The target, pyocin activator protein PrtN from Moraxellaceae: MNSLNSEFTLYSMLTMRYQAPVVQLEIILKDYFPHMNKQSANKRASRQDLPFPVFKSDNSQKSPYLVDLKEFSIYLYKQSQISAKDWRSLHE

The starting antibody Fv: VH: QVQLVQSGAEVKKPGASVKVSCKGSGYIFTAKPIHWVRQAPGQRLEWIGEIIPEMRHAKYNQKFKGRVTLTVDISASTAYMELSSLRSEDTAVYYCARANEDDPLTKFDIWGQGTLVTVSS VL: DVVMTQSPLSLPVTPGEPASISCRSSQSLRYDDDTYLLNWYLQKPGQSPQLLIYGASNRASGVPDRFSGSGSGTDFTLKISRVEAEDVGVYYCMQNLKSPDTFGQGTKVEIK

In silico complex, binder last:
């Protein structure tokens, strides 16, 4: 119940930030994973090896990979829950 | 200099768990994935899985699904492999290796010294 | 899983003579037009594996010119133009195009 509300709030904030429900993978990498090499990330995307799903709007190799911000919000929420649990364990 | 240093040899009984550490130095630990590979006596190298520290994302060989867990401690620049429900067939040298992915040609350019895990009754 | 098959499995050589190791994959290792995701590793006695060749034909840093890799599709070859005593060990091919990464059986090169 609360996790669904939190995920929706995160998704809403992401769509306001990017002014779209879908964003190029390159933009997400720049903002959230600055050490991830673009070429390596594209290879992983082609293999569905990222921790969130990605897709292309068509089958062209030149088309960028796209991220559905709903799916990305689920990933971010899960990561935040792991970090919060670790923080509480160290400070109890 | 770039290196990966692993924890020491372990002897375990069947059904136990083992946790092997792999400490990276001489490079930005979060910048490159860590892979785990094992070699049973007289056998070929076998890929166990990989972890991307920056994403906290692990991927496993299905052969080990449910028994292996890969984790990282970024503040300690250390990767861990935990293998549970040990069997005698798990007796092997376990290696960690750094993947260089600066281009699409992924390669294991730095290897740890290996950790012998022996499973015996 | 992609099956990697090496031949020969044992290769006794005389120092100064050439050596050739074959690696065949159960499916193409082509990533794009000119790129194949096949690597060669050498494991010297008592040591961890070390990278020799990546992308089928690229020598890793510090690897002598006597080592060369070639091949395409499913058939790949590692050649040593003049075997030296320090080249003894087990050579493995490995693919990382499809998960899981898989290795060949290994080819033991030794001085006869």

The site centered on target residues 33 to 51, where hydrophobic F33, M36, L50 and P51 lay near a helix bearing the basic K43, R44 and R47. CDR-H2 covered the hydrophobic patch and reached R44, while CDR-H3 and the light chain met the helix.

Binder residues carry H: or L: for the heavy or light chain, and target residues have no prefix. Numbering is sequential along each chain. All structures and binding outcomes here were computed, and none was measured. The reference means the best design so far.

## Mutant 1

E to D at position H:54, S to T at L:99 and D to K at L:101 were evaluated together, and the predicted verdict was detrimental. H:E54 had rested against F33 and H35, hydrogen bonding to H35 and the M36 backbone, while both light-chain residues only grazed R47. The shorter aspartate may have fallen short, but the mutant could not be placed reliably enough to check.

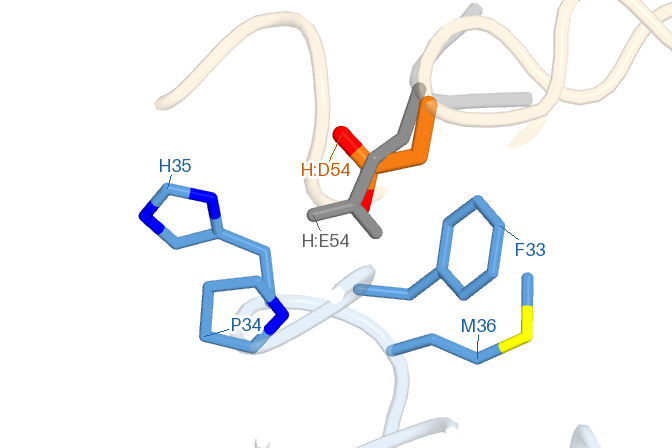
E to D at H:54 near F33, H35 and M36, with the old side chain gray, the new one orange and target residues blue. Here and below, any dashes link polar atoms that lie close in one sampled model; a bond that most other predictions lack is treated as absent in the text.

## Mutant 2

M to K at position H:55 likely disfavored complex formation, according to the model. Methionine had nestled among F33, M36, L50 and P51. No trustworthy pose emerged for lysine, though the cost of burying a charge in that greasy patch would explain the result.

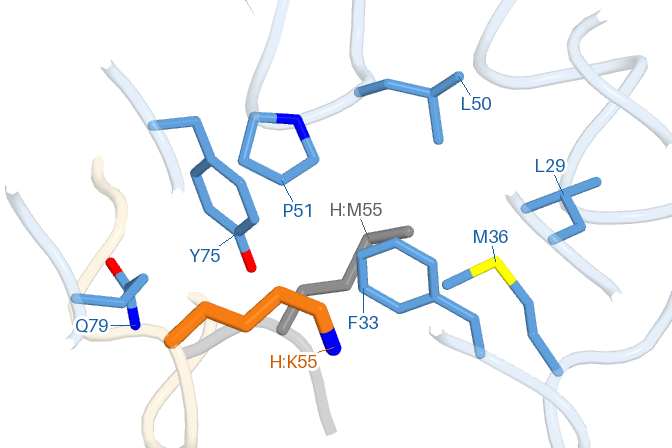
M to K at H:55 among F33, M36, L50 and P51.

## Mutant 3

With E to I at position H:101, Y to L at L:31 and N to Y at L:96 swapped in, the Fv ended up a far weaker predicted binder. The original residues had all engaged the helix: H:E101 at S40 and R44, L:Y31 at K43, and the L:N96 backbone at R47. The new arrangement was uncertain, and no single change could be blamed.

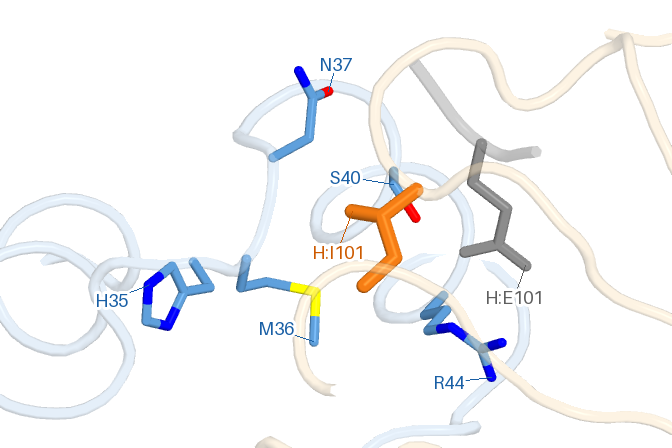
E to I at H:101 near S40 and R44, with the mutant overlaid on the reference pose.

## Mutant 4

The binder bearing N to D at position L:96 was predicted to stick better than the reference. This CDR-L3 residue kept its backbone hydrogen bond to R47 and added salt bridges to K43 and R47. A negative charge of nearly the same shape apparently suited the basic helix, despite some lost CDR-H2 contacts. This became the reference.

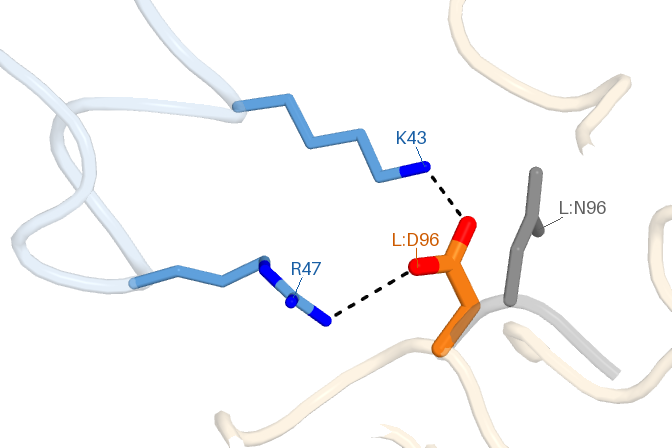
N to D at L:96 beside K43 and R47.

## Mutant 5

In the model, R to N at position H:56, H to F at H:57 and E to S at H:101 seemed to help binding. H:F57 lay across D49, L50 and P51, where histidine had covered only P51. H:N56 traded a salt bridge with D86 for a hydrogen bond to Q79, and H:S101 gave up the bridge to R44. Better packing may have outweighed those losses. All three changes were carried forward.

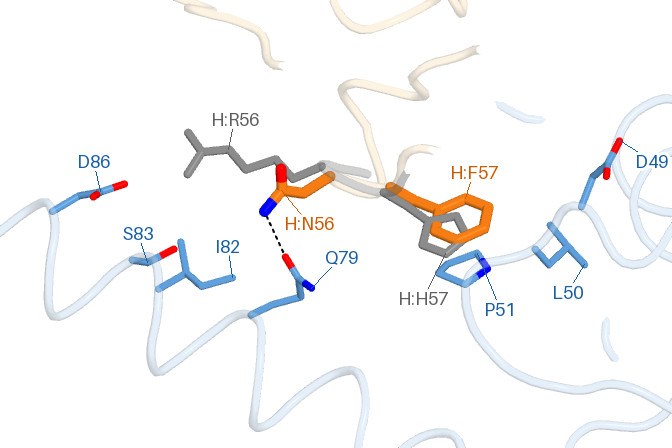
H to F at H:57 and R to N at H:56, with D49, L50, P51, Q79 and D86.

## Mutant 6

For T to I at position H:30, F to Y at H:57 and S to D at H:101, the computed verdict was beneficial. In CDR-H1, isoleucine settled against H35, which threonine had only brushed. H:Y57 stayed on L50 and P51, and H:D101 added S40 packing and a hydrogen bond from its backbone to N37. The contributions could not be separated here, and the whole set entered the reference.

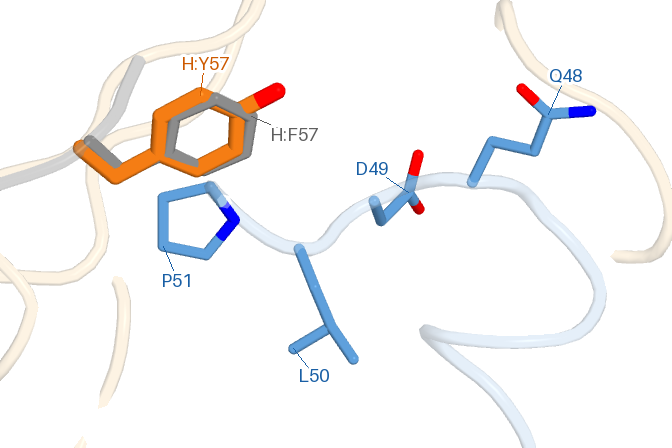
F to Y at H:57 near D49, L50 and P51.

## Mutant 7

I to V at position H:52, K to Q at H:59 and Y to Q at L:31 were predicted to disfavor complex formation. The smaller valine nearly lost M36 and R44, H:Q59 replaced the D49 salt bridge with a hydrogen bond, and L:Q31 hardly reached K43. Any of these could have mattered.

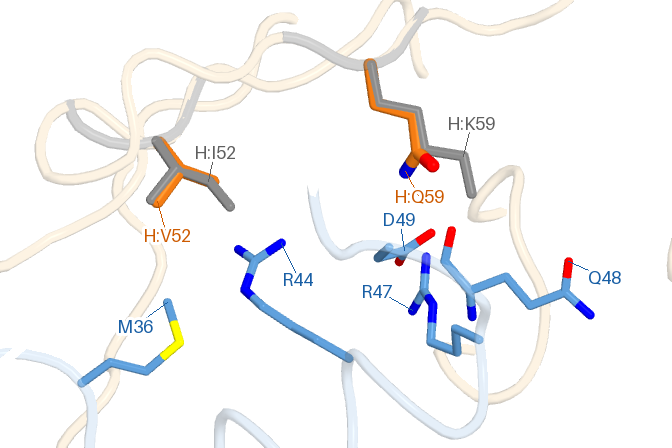
K to Q at H:59 and I to V at H:52, with M36, R44, R47 and D49.

## Mutant 8

Swapping in I to Y at position H:30, M to Q at H:55 and S to E at L:99 left a much weaker binder in the model. Previously these sites had met H35, filled the hydrophobic patch and skimmed R47 and D49, respectively. A polar amide in the patch was a plausible culprit, echoing the lysine result, but there was no dependable structure to inspect.

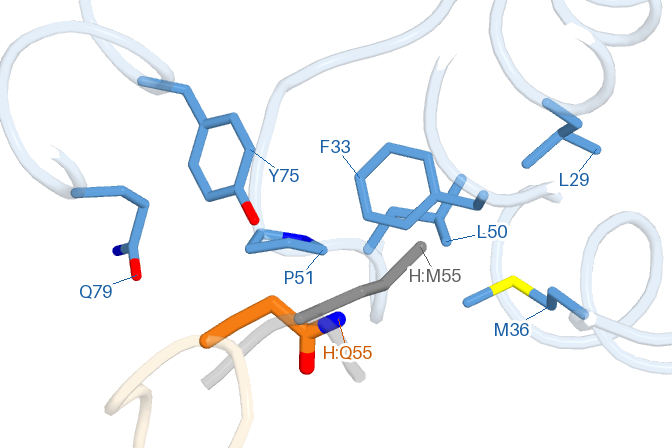
M to Q at H:55 among F33, M36, L50 and P51.

## Mutant 9

The Fv carrying D to S at position H:101 was expected to hold on about as well as the reference. Its backbone still bonded to N37, though the S40 contacts disappeared. This suggested that the gain in mutant 6 came mainly from H:I30, H:Y57 or both. Aspartate stayed.

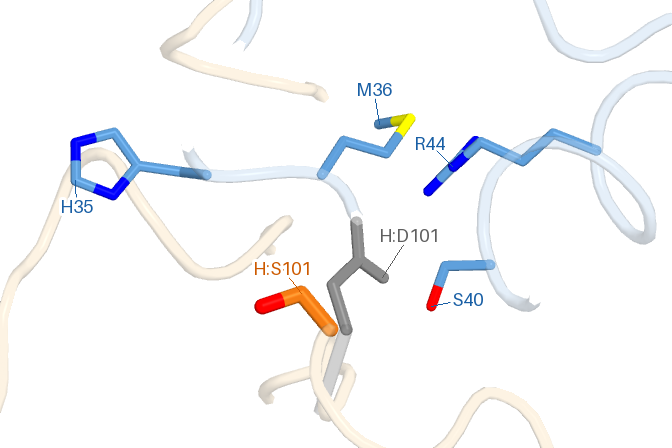
D to S at H:101 near S40 and R44.

## Mutant 10

E to T at position H:54, P to Q at H:104 and D to Y at L:96 seemed to hurt predicted binding badly. Threonine only skimmed F33 and H35, glutamine lost proline's close fit along Q39, S40 and K43, and tyrosine removed the salt bridges to K43 and R47. Separate parts of the interface thus suffered at once.

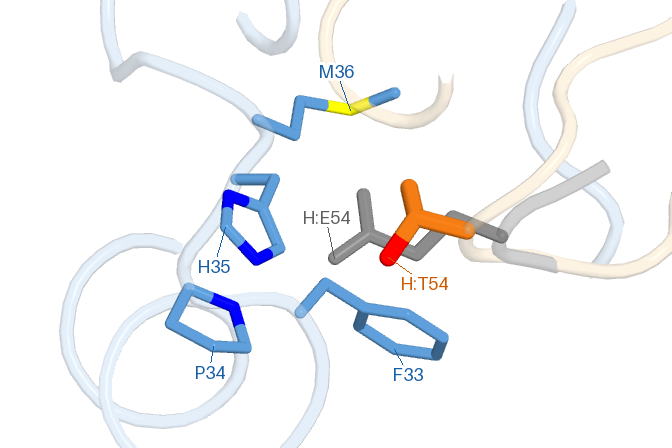
E to T at H:54 near F33, H35 and M36.

## Mutant 11

The prediction for E to A at position H:50, Y to N at H:57 and S to N at L:99 came back strongly detrimental. Alanine abolished the R44 salt bridge, and H:N57 kept P51 but left L50. Both new asparagines hydrogen bonded to D49, which apparently did not make up for the missing charge pair and aromatic surface.

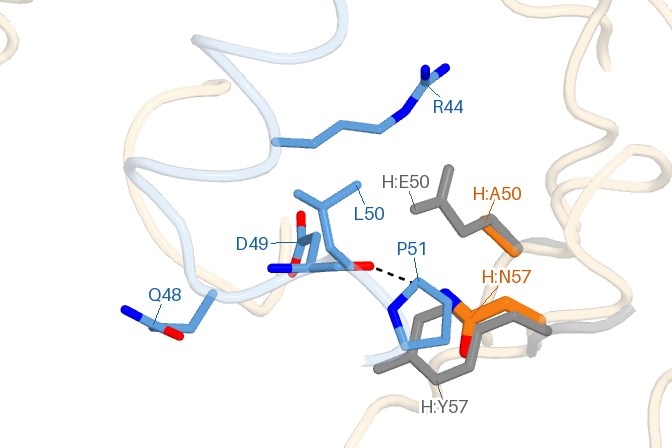
Y to N at H:57 and E to A at H:50, with R44, D49, L50 and P51.

## Mutant 12

M to V at position H:55, D to N at H:101 and P to W at H:104 strongly disfavored the modelled complex. Within the hydrophobic patch, valine reached only F33. H:N101 made no lasting contact, whereas H:W104 retained proline's partners. Since H:101 had tolerated serine, the underfilled patch was the likelier problem, although losing proline could also have loosened CDR-H3.

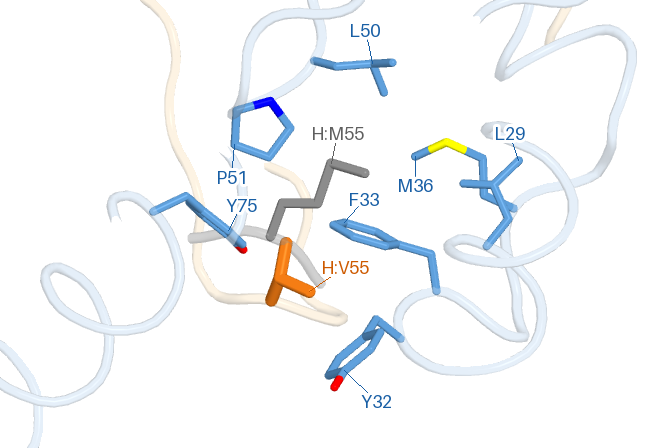
M to V at H:55 among F33, M36, L50 and P51.

## Mutant 13

With L to V at position L:97, predicted binding ended up much like that of the reference. Either side chain only grazed R47, so there was probably little to gain or lose at this edge. Leucine was retained.

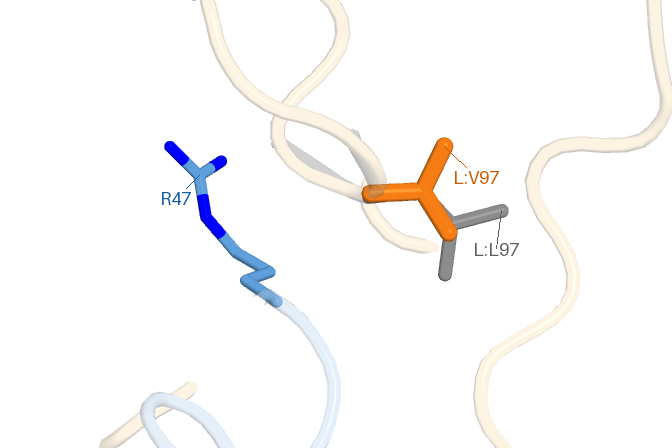
L to V at L:97 beside R47.

## Mutant 14

The binder bearing E to S at position H:54 was predicted to stick far worse than the reference. Serine still touched H35 but lost F33 and the hydrogen bond to the H35 backbone, and H:A31 also came off H35. This lone change suggested that glutamate's reach mattered, consistent with the aspartate and threonine mutants.

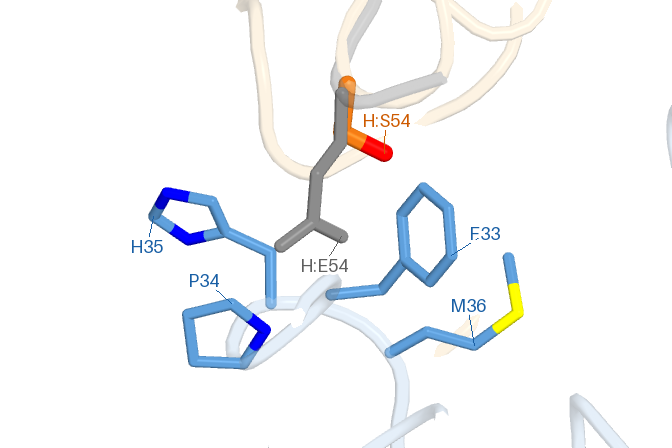
E to S at H:54 near F33 and H35.

## Mutant 15

D to N at position H:102 looked binding-neutral in the calculation. The hydrogen bond from its backbone to N37 faded to a glancing contact, so neither that bond nor the charge appeared essential. The reference was unchanged.

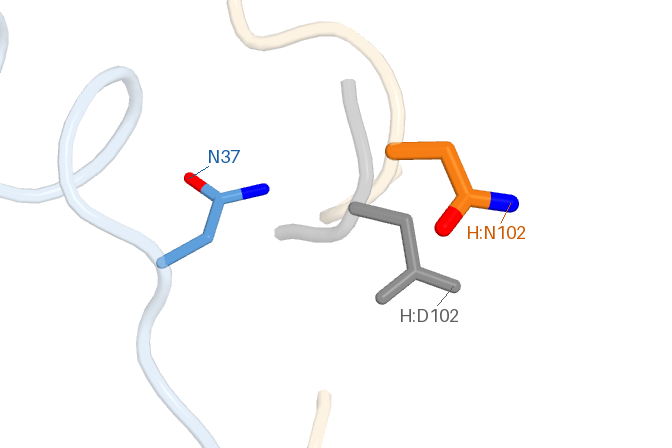
D to N at H:102 beside N37.

## Mutant 16

For D to E at position H:101, the computed verdict was inconsequential. The longer side chain gained a hydrogen bond to S40 and a salt bridge to R44, so the contacts alone did not explain the tie. Desolvating and ordering a flexible glutamate may have offset the gain. The change was not kept.

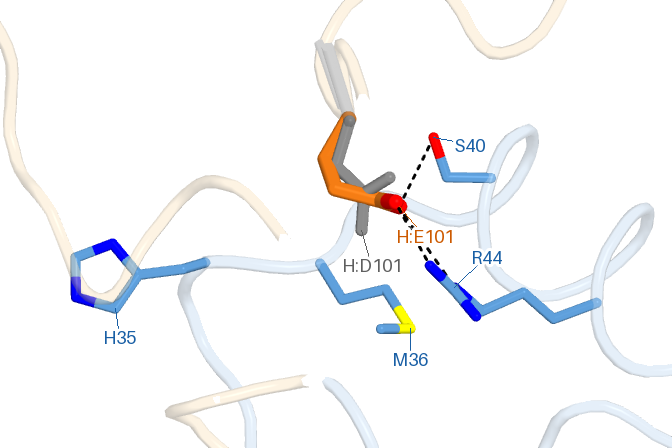
D to E at H:101 near S40 and R44.

## Mutant 17

I to W at position H:52 was predicted to disfavor complex formation heavily. Tryptophan kept M36 and R44 and added L50, but H:K59 lost its packing against D49 and its bond to the Q48 backbone. The bulky ring probably crowded a space that isoleucine already filled.

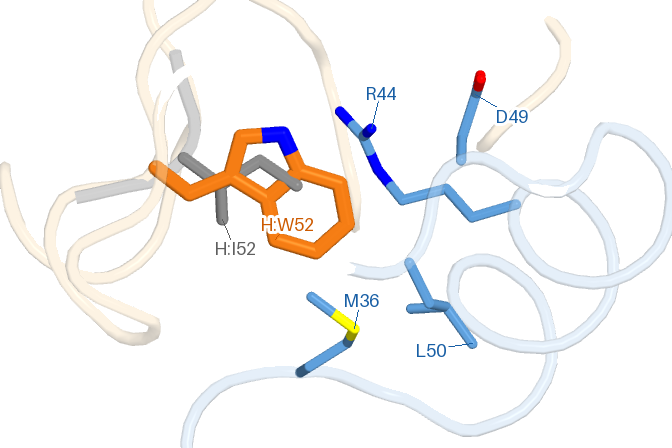
I to W at H:52 among M36, R44, D49 and L50.

## Mutant 18

Putting in E to R at position H:50, N to T at H:56 and L to Q at L:97 gave a weaker predicted binder. Arginine paired with D49 but put a positive charge beside R44, glutamate's former partner. H:T56 lost the Q79 hydrogen bond, while L:Q97 gained bonds to R47. As in mutant 11, losing the R44 bridge was a reasonable suspect.

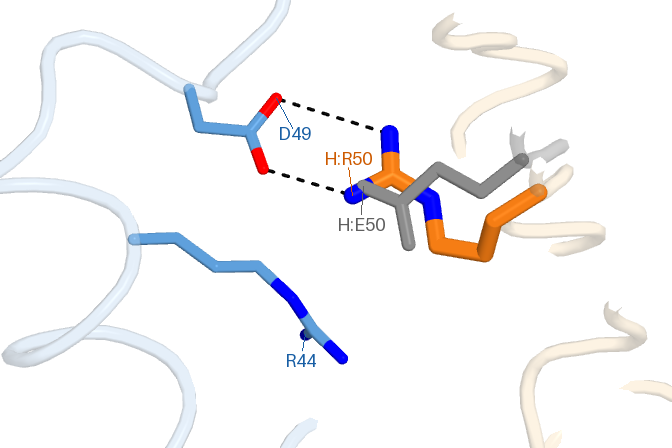
E to R at H:50 with R44 and D49.

## The best design and what the target wanted

Mutant 6 finished on top, with far better predicted binding than the start. It differed from the start by H:I30, H:N56, H:Y57, H:D101 and L:D96, and its interface was modelled with confidence.

Its sequence: VH: QVQLVQSGAEVKKPGASVKVSCKGSGYIFIAKPIHWVRQAPGQRLEWIGEIIPEMNYAKYNQKFKGRVTLTVDISASTAYMELSSLRSEDTAVYYCARANDDDPLTKFDIWGQGTLVTVSS VL: DVVMTQSPLSLPVTPGEPASISCRSSQSLRYDDDTYLLNWYLQKPGQSPQLLIYGASNRASGVPDRFSGSGSGTDFTLKISRVEAEDVGVYYCMQDLKSPDTFGQGTKVEIK

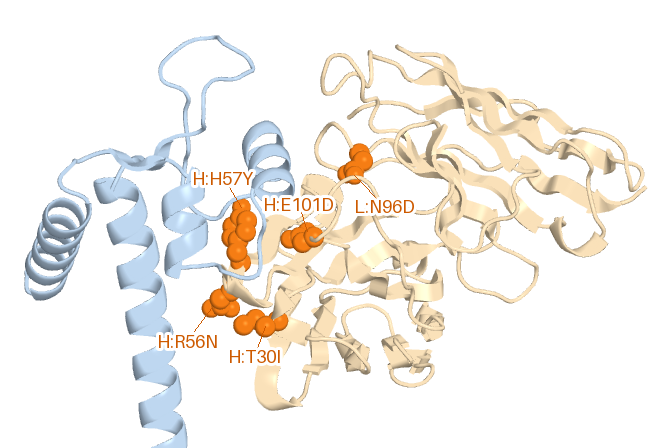
The final complex, with the target pale blue, the binder pale orange and side chains that differ from the start as orange spheres.

The predictions favored a closely fitted CDR-H2: a long nonpolar methionine at H:55 for the hydrophobic patch, a glutamate at H:54 reaching F33 and H35, and a medium-sized isoleucine at H:52. An aromatic ring at H:57 over L50 and P51, isoleucine at H:30 against H35 and asparagine at H:56 near Q79 also featured, though these were only tested in combination.

Along the basic helix they favored well-placed acids, most clearly L:D96 at K43 and R47, and probably H:E50 at R44. Grouped changes also supported keeping H:K59 opposite D49, and H:P104 and L:Y31 against K43. H:101, H:102 and L:97 tolerated modest substitutions. The things to avoid, by these predictions, were polar or short side chains at H:55, shortening H:54, extra bulk at H:52, and removing the acids at H:50 and L:96.